Scientist: How does a binder cover exposed hydrophobic side chains while accommodating the charges around them? That is the problem at this largely helical site on photosystem I assembly protein Ycf3, from Pentapetalae.

The target is: MGRSSAQSEGNYAEALQNYYEAMRLEIDPYDRSYILYNIGLIHTSNGEHTKDLEYYCRALERNPFLPQAFNNMVVICHYVRLSPL

The starting 70-residue minibinder is: MSEKAKFVLRIADKLESILERFNRGVSEQFEKVKNAKNREEAEKALDKIEKIADQFRKDLEEIIKELESE

Colleague: It lays two helices across the site. Every structure and binding outcome we discuss is computed, not measured.

Scientist: Binder L67, in the second helix, rests against target E54. What does L67→I do?

Colleague: It is expected to enhance affinity, and this design becomes the incumbent, our best so far. Isoleucine also touches target E54, so the contacts don't explain the gain.

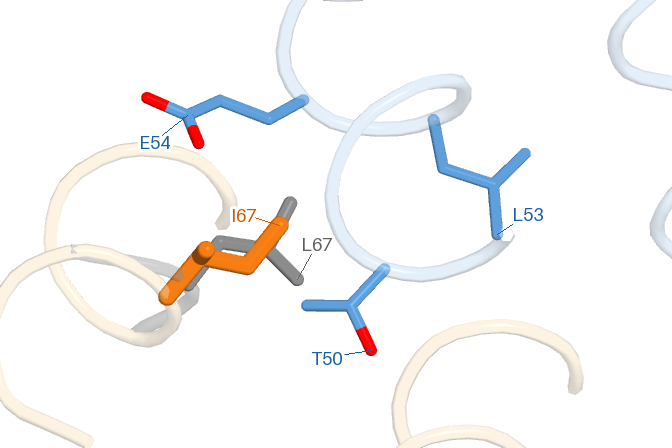
L67→I near target T50, L53 and E54, with the old side chain gray, the new one orange and target residues blue. These views use one predicted model apiece and draw its polar contacts as dashes; some don't hold up in repeat predictions, and the text doesn't count them.

Scientist: And L15→P + F56→M? First-helix L15 touches target L53, C57, M73 and C77, while second-helix F56 meets target L60 and P64.

Colleague: The predicted effect is strongly negative, with no reliable binding arrangement. Proline probably disrupts the helix, though either change could be responsible.

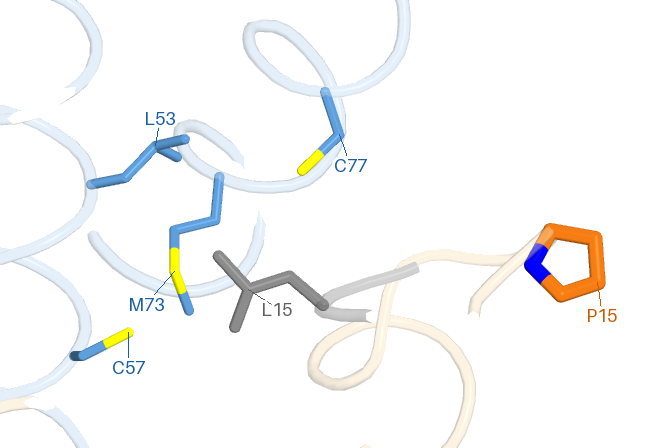
L15→P overlaid on the earlier pose, with target L53, C57, M73 and C77.

Scientist: What about M1→F + L19→Q + E61→R? Terminal M1 touches target L85, first-helix L19 covers target F70, M73 and V74, and binder E61 lies near the target's own E61.

Colleague: Together they are expected to reduce affinity sharply, and the binder's placement becomes uncertain. A polar amide facing that hydrophobic patch is a plausible cause.

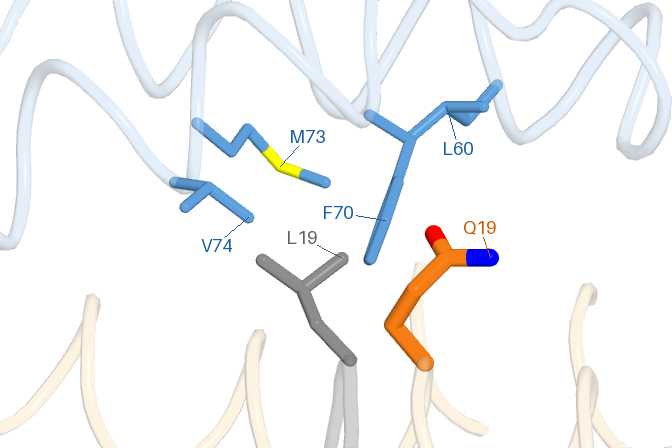
L19→Q beside target L60, F70, M73 and V74.

Scientist: Binder L60, in the second helix, sits against target C57 and L60. How does L60→Y fare?

Colleague: Alone, it has a large negative predicted effect, and no convincing complex emerges. Tyrosine is probably too bulky for this space.

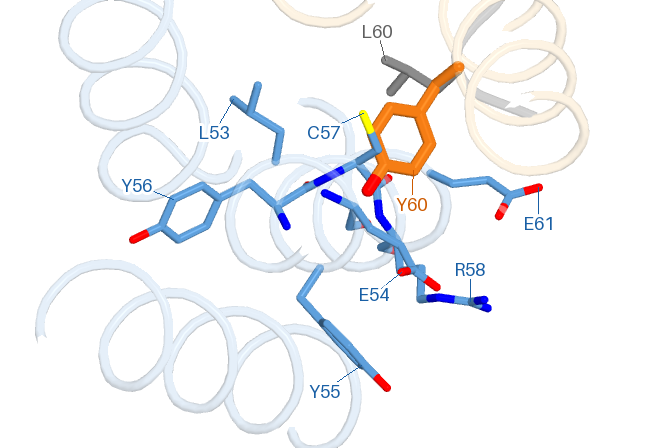
L60→Y overlaid on the earlier pose, near target L53, C57, R58 and E61.

Scientist: Consider L15→H + L19→F + F22→E. Both leucines touch the patch around target M73, and binder F22 contacts target P64, F65 and F70.

Colleague: This design is expected to reduce affinity greatly and has no dependable pose. Adding polarity, bulk and charge along one hydrophobic face likely spoils the fit. The incumbent still carries only L67→I.

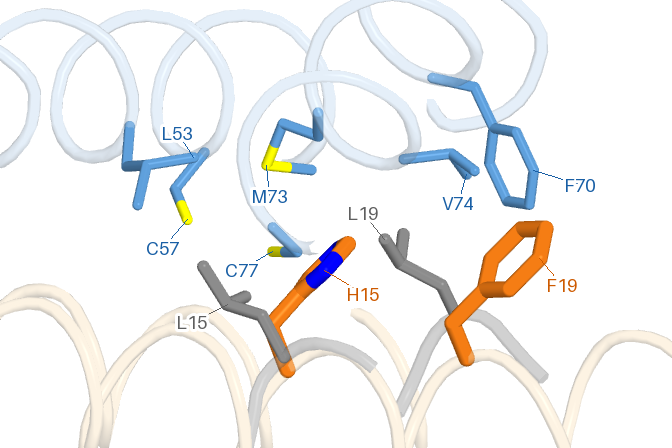
L15→H + L19→F overlaid on the earlier pose, with target L53, C57, F70, M73, V74 and C77.

Scientist: What of V8→L + F30→E in the first helix? V8 touches target T50 and V80, while F30 has no consistent partner.

Colleague: The predicted effect is positive, and both enter the incumbent. L8 keeps valine's contacts and reaches target H49. E30 lies against target L16 and Y20, hydrogen-bonding to the latter. Binder V33 gains target Y12 and L16, and binder A12 gains target V80, though binder L60 loses target C57. Broader coverage may explain the benefit.

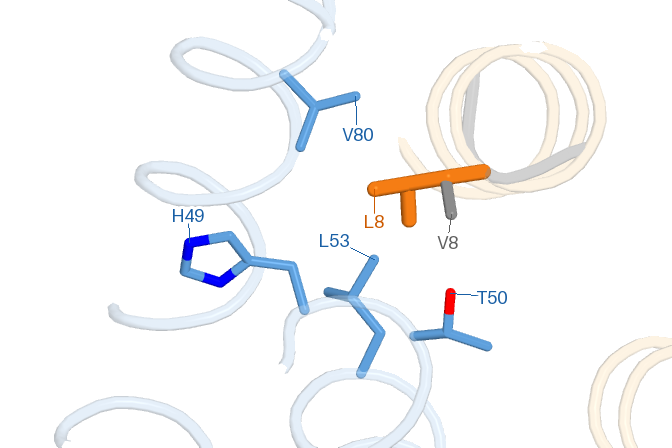
V8→L near target H49, T50, L53 and V80, with the old binder overlaid on the new pose.

Scientist: And L15→F + A53→Q? L15 meets target L53, C57, M73 and C77; second-helix A53 meets target P64 and F65.

Colleague: The pair is expected to reduce affinity substantially. F15 loses target C77, while Q53 gives up target P64, touches M23 and F65, and hydrogen-bonds to Y19. Larger side chains may unsettle the close fit more than a new bond can repay.

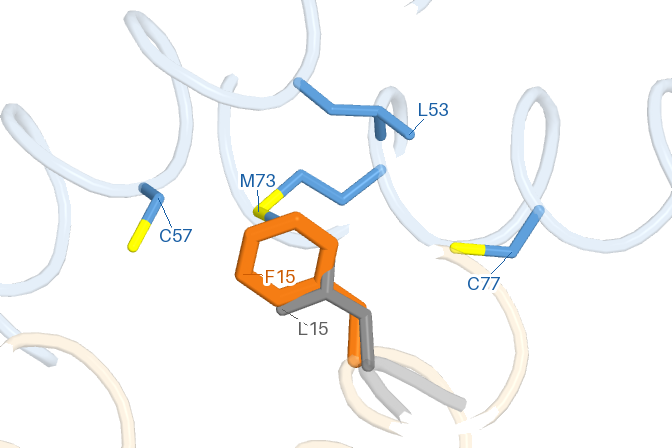
L15→F among target L53, C57, M73 and C77.

Scientist: Second-helix I63 contacts target C57. What happens with I63→V?

Colleague: Predicted affinity is essentially unchanged, so the incumbent stays. The shorter valine only grazes target C57, suggesting that this contact contributes little.

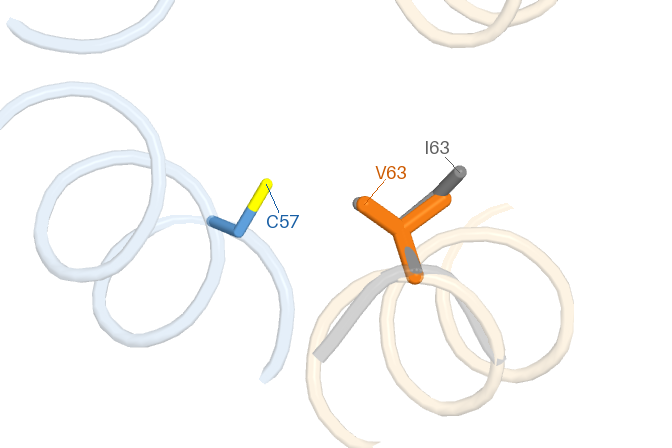
I63→V beside target C57.

Scientist: How about A5→G + A42→L? These alanines, one per helix, touch target L85 and Y12 respectively.

Colleague: The predicted effect is neutral, and neither is kept. Both positions lose steady contact with the target, so those peripheral interactions seem dispensable.

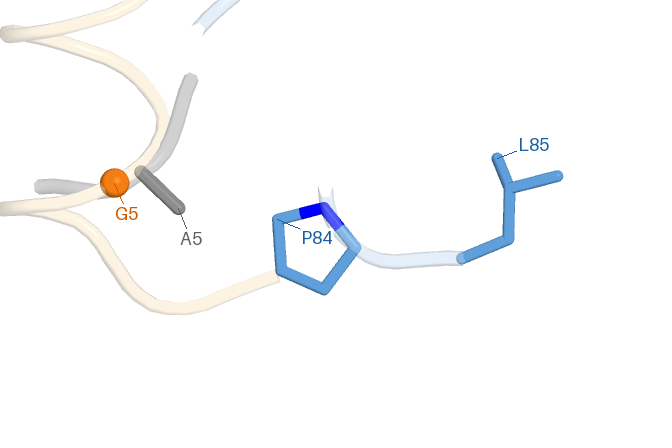
A5→G near target P84 and L85.

Scientist: Binder E30 touches target L16 and hydrogen-bonds to Y20. What does E30→I do?

Colleague: Expected affinity holds about level, and E30 stays. Isoleucine makes no lasting contact, so the hydrogen bond appears unnecessary. That points toward V8→L for the earlier gain, without proving it.

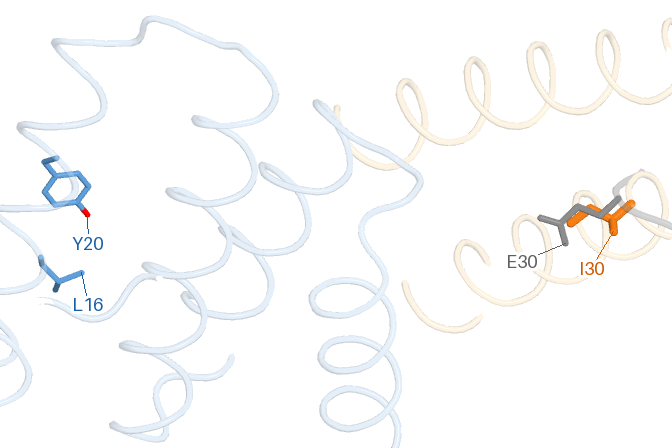
E30→I with target L16 and Y20.

Scientist: And F22→Y + L46→V? F22 lies against target P64, F65 and F70, and second-helix L46 against target Y19.

Colleague: No appreciable difference is predicted, so the incumbent stands. Y22 keeps target F70 and hydrogen-bonds to the P64 backbone. V46 retains target Y19, which binder E50 now hydrogen-bonds to. New polar contacts may offset lost packing on target F65.

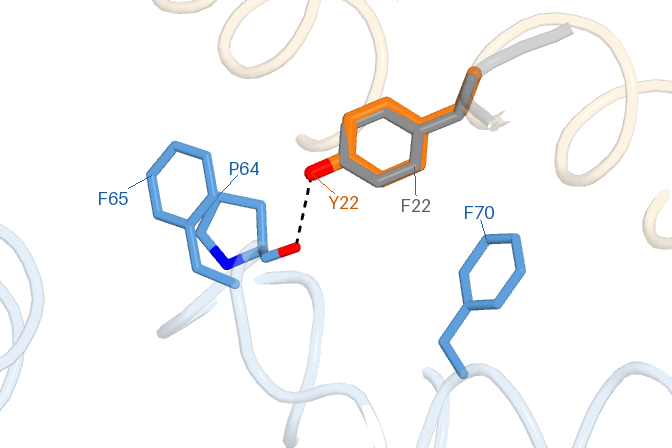
F22→Y beside target P64, F65 and F70.

Scientist: What about A12→V + L46→A + E61→S? First-helix A12 touches target C77 and V80, L46 touches target Y19, and binder E61 faces target E61.

Colleague: This combination is expected to enhance affinity and becomes the incumbent. V12 keeps alanine's partners, A46 scarcely reaches target Y19, and S61 hydrogen-bonds to target E61. Fuller packing and relief of charge repulsion are both plausible, but neither is isolated.

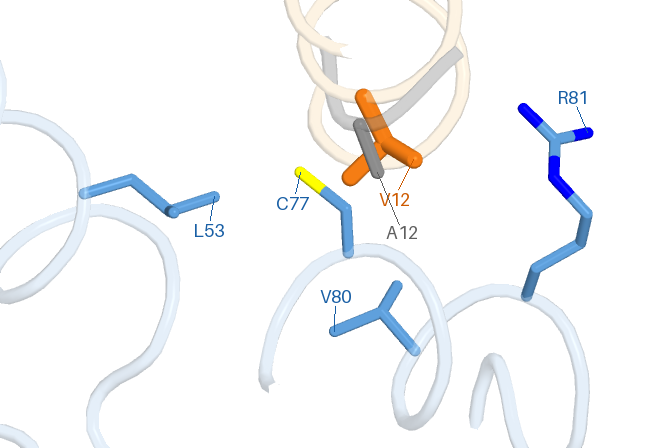
A12→V near target L53, C77, V80 and R81.

Scientist: Take L9→I + E16→K + I63→Y. L9 brushes target V80 and R81, first-helix E16 touches target C77 and forms a salt bridge with R81, and I63 meets target C57.

Colleague: A strongly negative effect is predicted. I9 contacts target R81 and Y63 keeps target C57, but K16 loses the salt bridge and only skims target C77. Placing positive charge near arginine is the likeliest culprit.

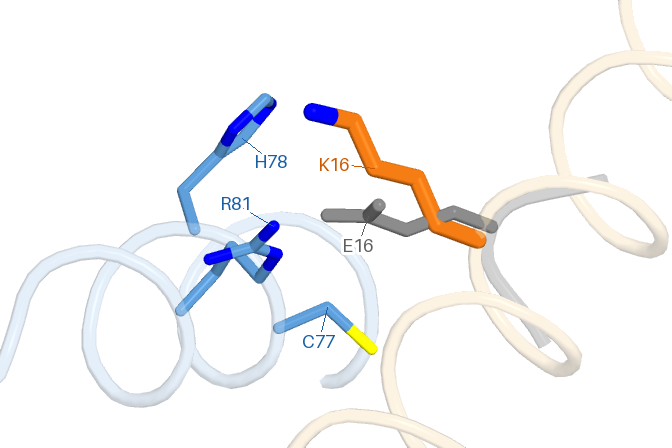
E16→K with target C77, H78 and R81.

Scientist: And E30→F + A46→L? E30 still engages target L16 and Y20, while A46 hardly meets target Y19.

Colleague: Predicted affinity barely moves, leaving the incumbent in place. Neither restored residue holds a steady contact, suggesting that both positions are tolerant.

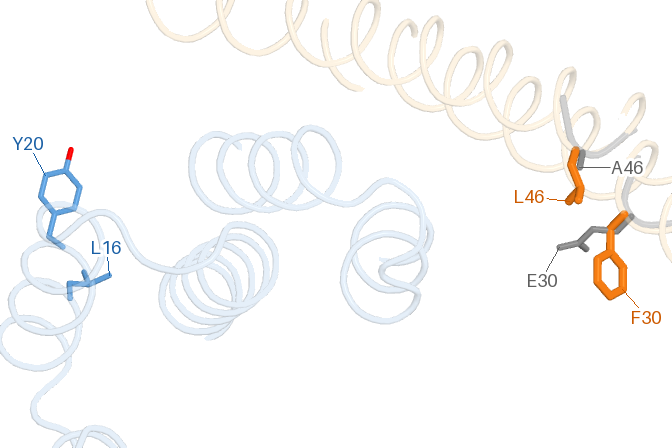
E30→F + A46→L, shown with target L16 and Y20.

Scientist: How does V12→I + A53→G + R57→L fare? V12 contacts target C77 and V80, A53 target P64 and F65, and R57 target E61 and P64.

Colleague: It is expected to reduce affinity markedly. I12 adds target L53 and L57 keeps arginine's partners, but G53 loses contact. Binder F22, V26 and I49 also lose contacts with the target's P64–F65 loop. Glycine may loosen the helix and the packing there, though the other changes could contribute.

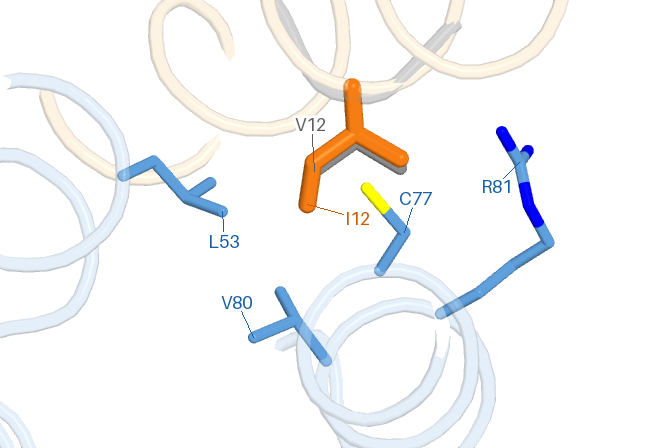
V12→I among target L53, C77, V80 and R81.

Scientist: What of R57→E + L60→S? R57 rests on target E61 and P64, and binder L60 on target C57 and L60.

Colleague: The predicted effect is heavily negative. E57 only brushes target E61, while S60 trades its hydrophobic partners for that glutamate. Charge repulsion and lost packing may both matter.

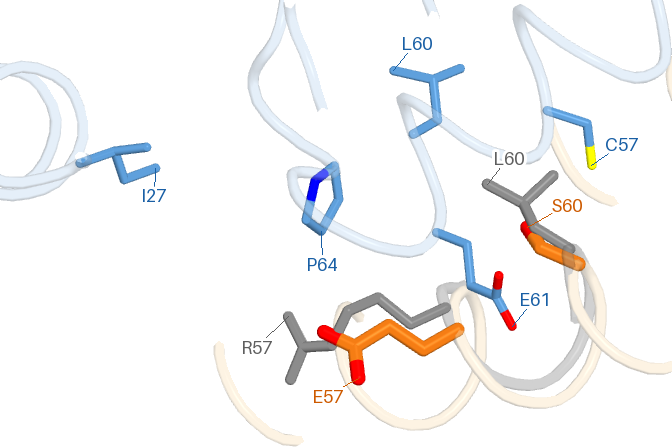
R57→E + L60→S near target I27, C57, L60, E61 and P64.

Scientist: Which design is best overall?

Colleague: The incumbent carrying V8→L + A12→V + F30→E + L46→A + E61→S + L67→I. Its interface is confidently modelled, and its predicted affinity is far better than the starting design's.

Its sequence is: MSEKAKFLLRIVDKLESILERFNRGVSEQEEKVKNAKNREEAEKAADKIEKIADQFRKDLSEIIKEIESE

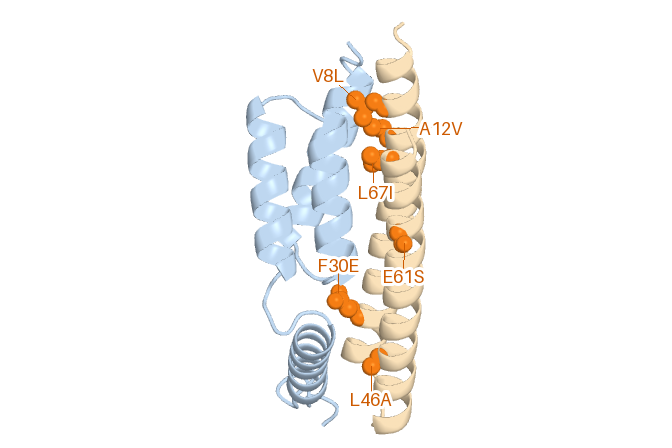
The final complex, with the target pale blue, the binder pale orange and side chains that differ from the start as orange spheres.

Scientist: So what does this target want from a binder?

Colleague: The predictions favor a closely fitted hydrophobic core: binder leucines 15, 19 and 60 against the surface around target C57, F70 and M73, with aromatic residues at 22 and 56 and alanine at 53 by the target's P64–F65 loop. Around that core, they favor binder L8, V12 and I67, acidic residues at 13 and 16 facing target R81, and a small neutral serine opposite target E61. Binder positions 30 and 46 appear forgiving.

They disfavor tyrosine at binder position 60. Less certainly, because those changes come in groups, they also disfavor extra bulk or polarity in the core, proline or glycine at its helical positions, and charges that match those across the interface.